User: An arginine on a strand of the target, a DUF3219 family protein from Bacillus, faces both chains of this antibody Fv. How does the starting design meet it?

Target: MELLELNGVRLKMYDCKESAGKNGRVISFILKVTSETYHDIAVLLYEKTFEIKVPKRGLDFRGKITNYYTSVTNLYNKDETGDFFVEMTEI

Starting Fv: VH: QVQLQQSGAELMKPGASVKISCKATGYNARDSEYAWVKQRPGHGLEWIGEIFADDNEVNYNEKFKGKATFTADTSSNTAYMQLSSLTSEDSAVYYCARYNDVLLIMPYWGQGTTLTVSS VL: DIQMTQTTSSLSASLGDRVTISCRASQDRSRNQNWYQQKPDGTVKLLIYYKDRLYSGVPSRFSGSGSGTDYSLTISNLEQEDIATYFCQQDSGYRATFGGGTKLEIK

Reply: With acidic side chains. Structures and binding outcomes here are all computed, and none has been checked by experiment. H: and L: mark the heavy and light chains, each numbered sequentially, and unprefixed residues are the target's.

That arginine, R10, forms salt bridges with H:E50 and L:D91, while nearby K12 pairs with H:D31 and H:E33. CDR-H3 runs along their strand and reaches the helical residues T37, D40 and I41.

User: With this design as the incumbent, what does H:E50W + H:N100H + L:S92K do?

Reply: Predicted binding is greatly reduced. H:N100 and L:S92 only graze the target beforehand, so losing H:E50's salt bridge to R10 is the natural suspect. The mutant has no reliable placement in which to check that.

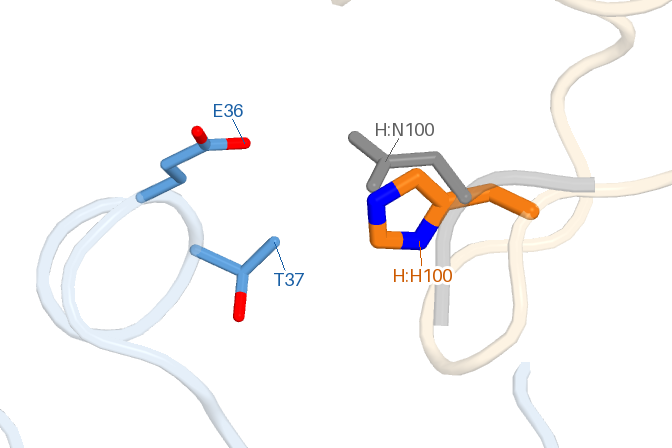
H:N100H near E36 and T37, with the old side chain gray, the new one orange and target residues blue. These views use one predicted model apiece and draw its polar contacts as dashes; the text counts only contacts that most of the models share.

User: And H:E57I + L:N32Y + L:G93P?

Reply: This reduces predicted binding. The tyrosine rests against G8, but isoleucine gives up the K56 salt bridge. Proline, which lacks a backbone NH, touches E5 without glycine's hydrogen bonds to E5 and R10.

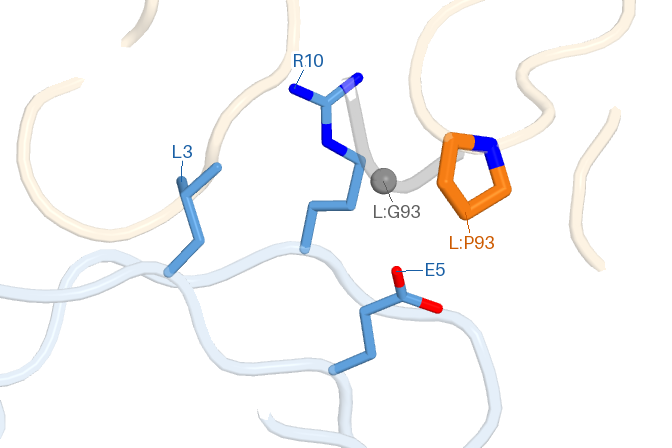
L:G93P beside L3, E5 and R10.

User: What about H:E33D + L:S30R + L:G93N?

Reply: Predicted binding improves greatly, making this the incumbent. In CDR-L1, where serine just brushes N7, arginine hydrogen-bonds to it and pairs with E51. The shorter H:D33 keeps the K12 salt bridge, L:N93 makes only light contact, and H:D54 gains a hydrogen bond to Y14. No one mutation can be credited.

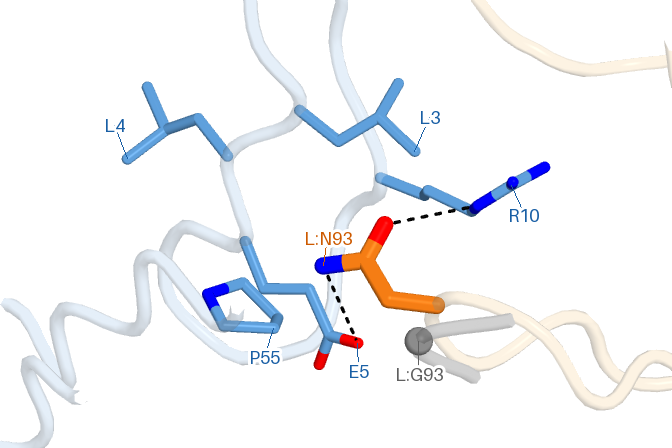
L:G93N near E5, R10 and P55.

User: How does H:D54E fare?

Reply: It leaves predicted binding essentially unchanged, so the aspartate stays. The longer CDR-H2 side chain still bonds to Y14 but loses M1 and the K12 salt bridge. A new hydrogen bond from H:Y27 to D79 may compensate.

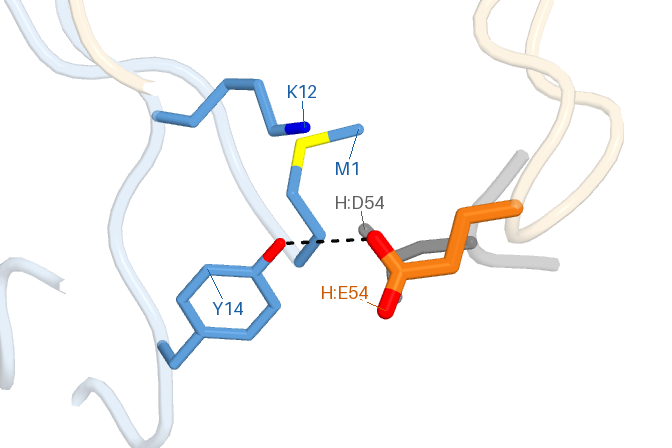
H:D54E with M1, K12 and Y14.

User: And H:N100D?

Reply: Predicted binding is improved, and this mutant becomes the incumbent. Either residue only skims the target, but the added negative charge may suit nearby K12. Its CDR-H3 neighbours H:Y99 and H:D101 gain hydrogen bonds to R10 and K12 respectively, although H:D54 loses its bonds to K12 and Y14.

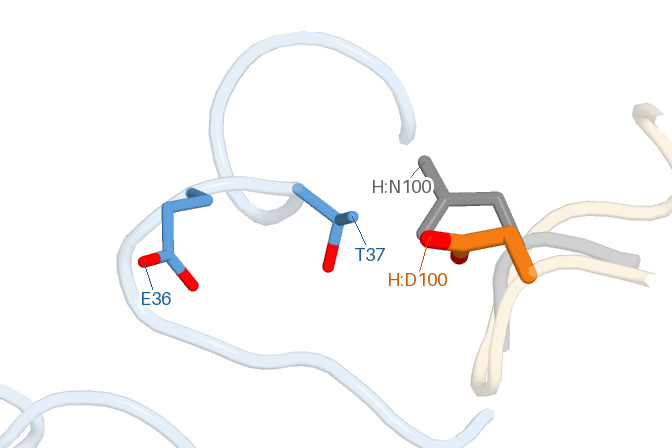
H:N100D near E36 and T37.

User: What comes of H:E57D + L:R30N + L:N93G?

Reply: Reduced predicted binding. The K56 salt bridge survives, but L:N30 lets go of N7. In the incumbent, L:N93 has settled against L3, E5, R10 and P55, whereas glycine keeps only a backbone bond to E5. The lost light-chain packing is a plausible cause.

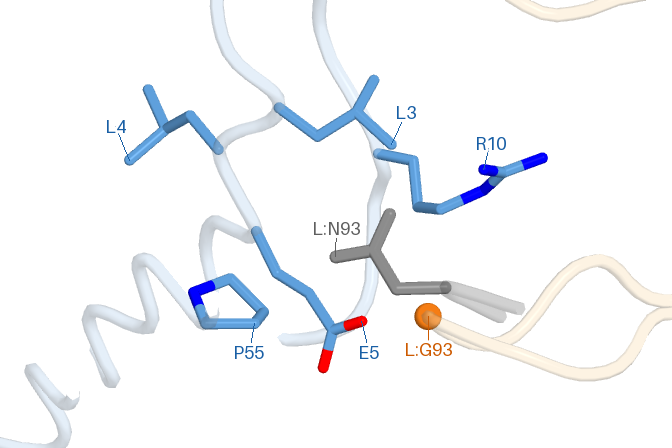
L:N93G among L3, E5, R10 and P55.

User: What does H:V102L do?

Reply: Predicted binding is reduced. Leucine trades valine's contacts at K32, V33 and T37 for hydrophobic L11, L31 and I41, plus a backbone bond with K12. However, H:Y99 loses R10 and H:L103 loses T37 and D40, so the loop may pay elsewhere for that fit.

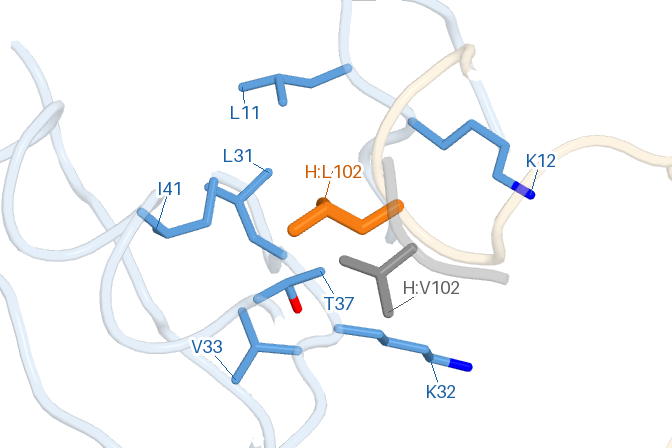
H:V102L among L11, L31, V33 and I41.

User: And H:Y99L + H:D101N + H:V102L?

Reply: Here predicted binding improves, giving a new incumbent. H:L102 packs against L11, L31, V33 and I41 and bonds to K12's backbone, while H:D54 regains K12 and Y14. H:L99 and H:N101 have weaker contacts than their predecessors, so they may help indirectly, by letting the loop accommodate leucine.

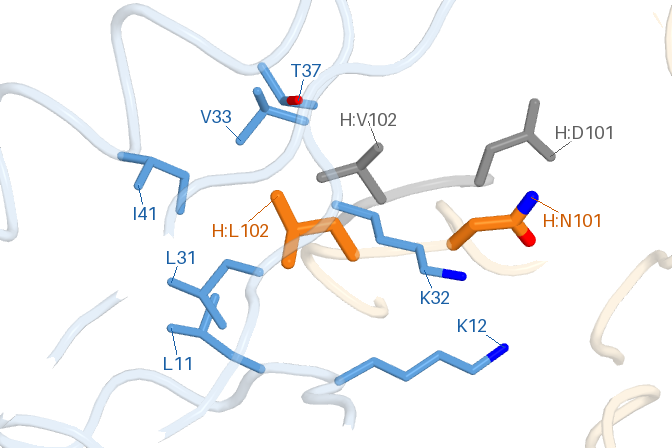
H:V102L and H:D101N near L11, K12, L31 and I41.

User: How about H:E50Y?

Reply: Predicted binding is sharply reduced, and no dependable complex emerges. As a lone mutation, it points directly at this position: a bulky, neutral ring apparently cannot replace the carboxylate that pairs with R10.

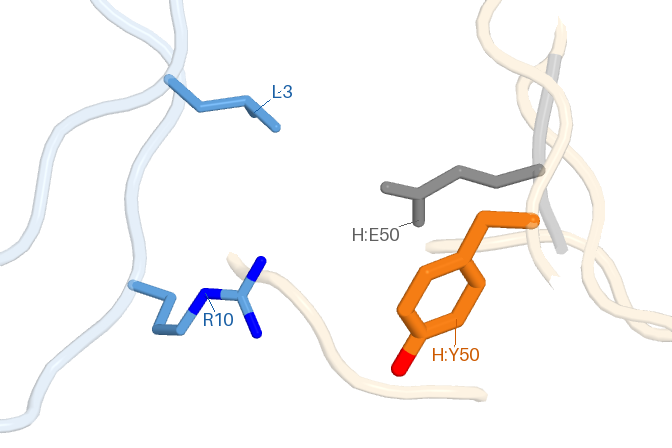
H:E50Y beside L3 and R10.

User: What happens with H:L102V?

Reply: The reversal reduces predicted binding. Valine touches V33, T37 and I41 but loses L11, L31 and the backbone bond with K12. Leucine is thus favored alongside H:L99 and H:N101, though not with the earlier neighbours.

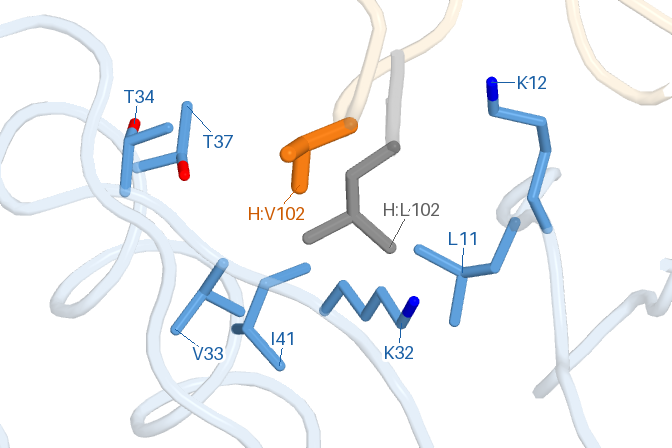
H:L102V near L11, V33, T37 and I41.

User: And H:E50W + H:D54Q + H:L102R?

Reply: Predicted binding is heavily reduced. The binder's placement is uncertain, but chemically this removes acids facing R10 and K12 and puts a charge where leucine meets a hydrophobic patch. Any of these could contribute.

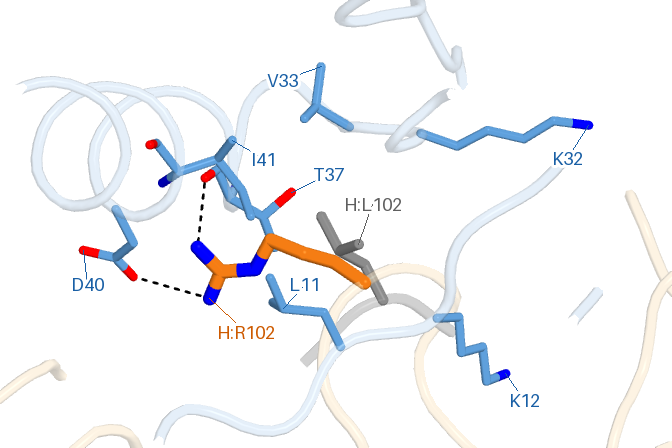
H:L102R near L11, K12, V33 and I41.

User: What about H:D54T + L:R29Y + L:N93F?

Reply: There is a large reduction in predicted binding. Threonine drops the contacts with M1, K12 and Y14, and tyrosine loses a faint one with G8. Phenylalanine packs broadly but forfeits asparagine's hydrogen bonds to E5 and R10, suggesting that packing cannot make up for the polar losses.

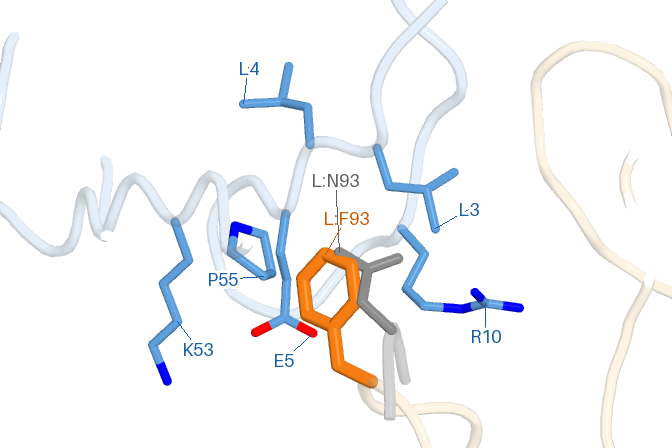
L:N93F among L3, E5, R10 and P55.

User: What does H:D100S give?

Reply: Greatly reduced predicted binding. Only a glancing contact with T37 disappears, which hardly explains it. Since aspartate also outperforms asparagine here, its charge may matter, either near the basic strand or in shaping the loop.

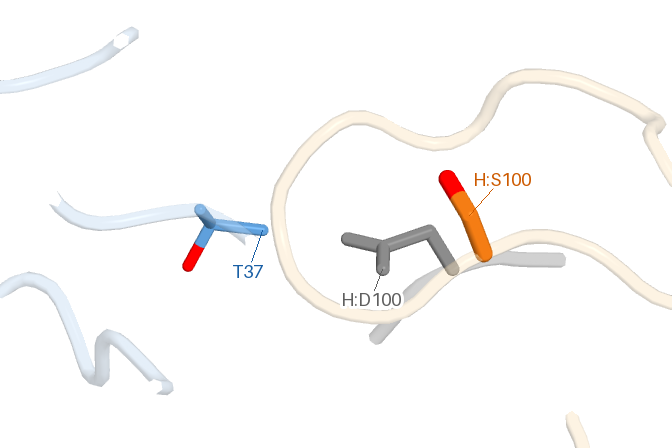
H:D100S beside T37.

User: And H:Y27R + H:E50P + L:R30G?

Reply: Predicted binding is much reduced, with no trustworthy docking. The mutations remove the side chains touching D79, R10, and N7 and E51, respectively. Replacing H:E50 might be enough by itself.

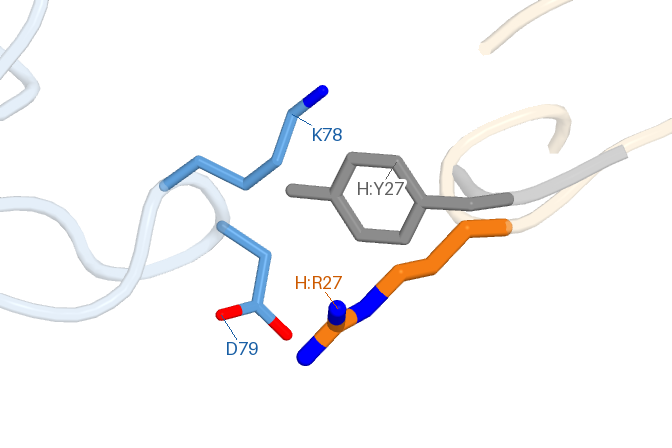
H:Y27R near K78 and D79, with the mutant overlaid on the earlier design's pose.

User: How does H:D100M + L:Y50D + L:Y94R do?

Reply: It reduces predicted binding steeply and leaves the pose unresolved. Besides removing the CDR-H3 aspartate, it replaces rings that lie against V9 and D40 (L:Y50) and P55 (L:Y94). An acid beside D40 could also be repelled.

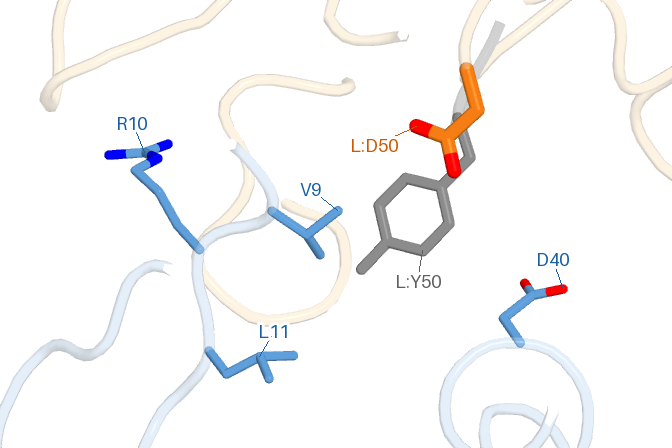
L:Y50D near V9 and D40.

User: What about H:N101I + H:L102I + L:Y49L?

Reply: Predicted binding ends up greatly reduced. H:I101 grazes K12 much as asparagine does. H:I102, branched closer to the backbone than leucine, touches T37 and I41 but loses L11, L31, V33 and the K12 backbone bond. In the framework, L:L49 lacks the hydroxyl that bonds to D40.

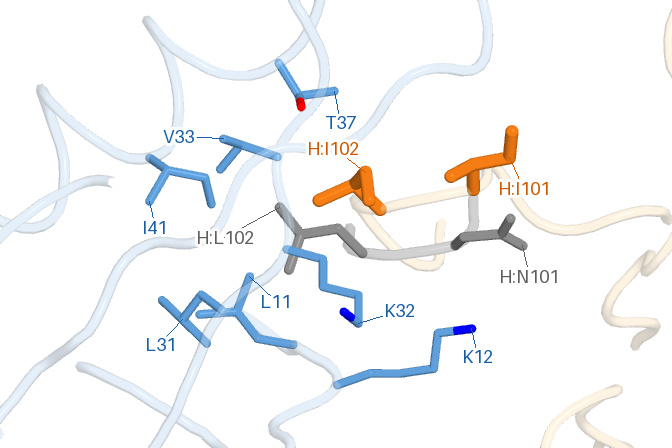
H:L102I and H:N101I near K12, L31, T37 and I41.

User: And H:D33Y + H:D54N + H:N101Q?

Reply: The result is a large reduction in predicted binding. H:Y33 hydrogen-bonds to K12, H:N54 disengages, and H:Q101 stays marginal. The salt bridges from both aspartates to K12 are gone, which suggests that neutral partners serve this lysine poorly.

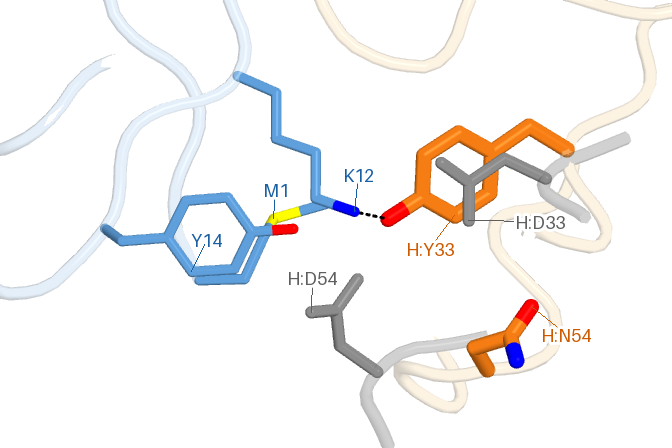
H:D33Y and H:D54N with M1, K12 and Y14.

User: What does H:D54E + H:E57D + L:R29I do?

Reply: Predicted binding is strongly reduced. The acids keep their charge, yet H:E54 loses M1, K12 and Y14, and H:D57 loses K56. L:I29 leaves G8. Each acid swap retains target contact in an earlier mutant, so the right length seems to depend on the surroundings.

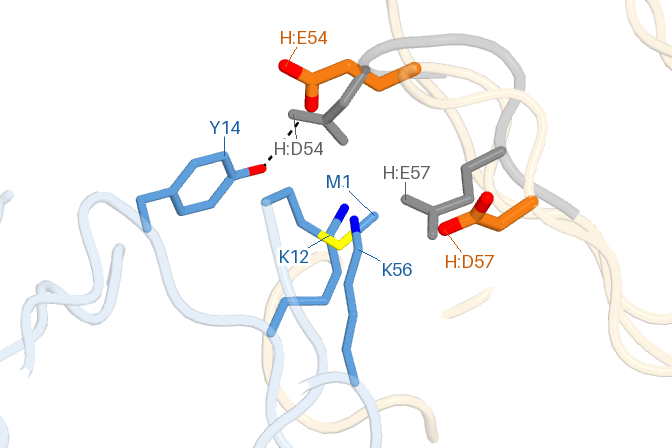
H:D54E and H:E57D near K12, Y14 and K56.

User: Which design is best overall, and what does this target want?

Reply: The best carries H:E33D + H:Y99L + H:N100D + H:D101N + H:V102L + L:S30R + L:G93N. Its predicted binding is greatly improved over the start, with a confidently modelled interface.

Final Fv: VH: QVQLQQSGAELMKPGASVKISCKATGYNARDSDYAWVKQRPGHGLEWIGEIFADDNEVNYNEKFKGKATFTADTSSNTAYMQLSSLTSEDSAVYYCARLDNLLLIMPYWGQGTTLTVSS VL: DIQMTQTTSSLSASLGDRVTISCRASQDRRRNQNWYQQKPDGTVKLLIYYKDRLYSGVPSRFSGSGSGTDYSLTISNLEQEDIATYFCQQDSNYRATFGGGTKLEIK

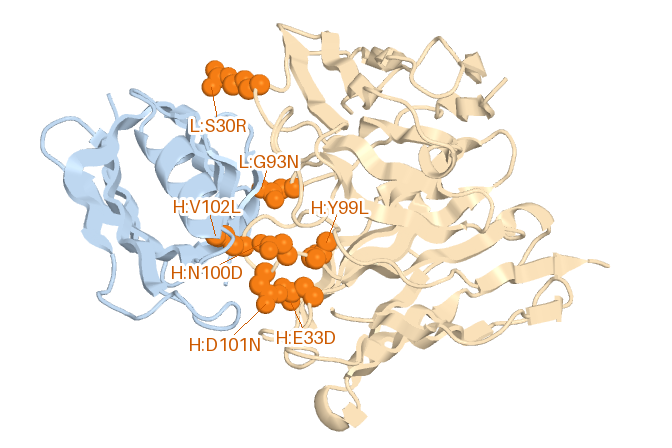
The final complex, with the target pale blue, the binder pale orange and side chains that differ from the start as orange spheres.

The predictions favor acids facing the target's basic residues: H:E50 for R10, H:D33 and H:D54 for K12, and H:E57 for K56. They also favor aspartate at H:100, despite its scant contact. The patch formed by L11, L31, V33 and I41 suits leucine at H:102 when H:L99 and H:N101 accompany it, and H:L104 lies along R10 to K12.

On the light chain, the favored design has L:R30 reaching N7 and E51, polar L:N93 bonding to E5 and R10, and L:Y49, L:Y50 and L:R53 around D40, though none of these is tested alone.

The clearest changes to avoid are replacing H:E50 or H:D100. The predictions also argue against stripping the acids around K12, putting valine at H:102 in this loop, and assuming that a conservative swap behaves alike in every background.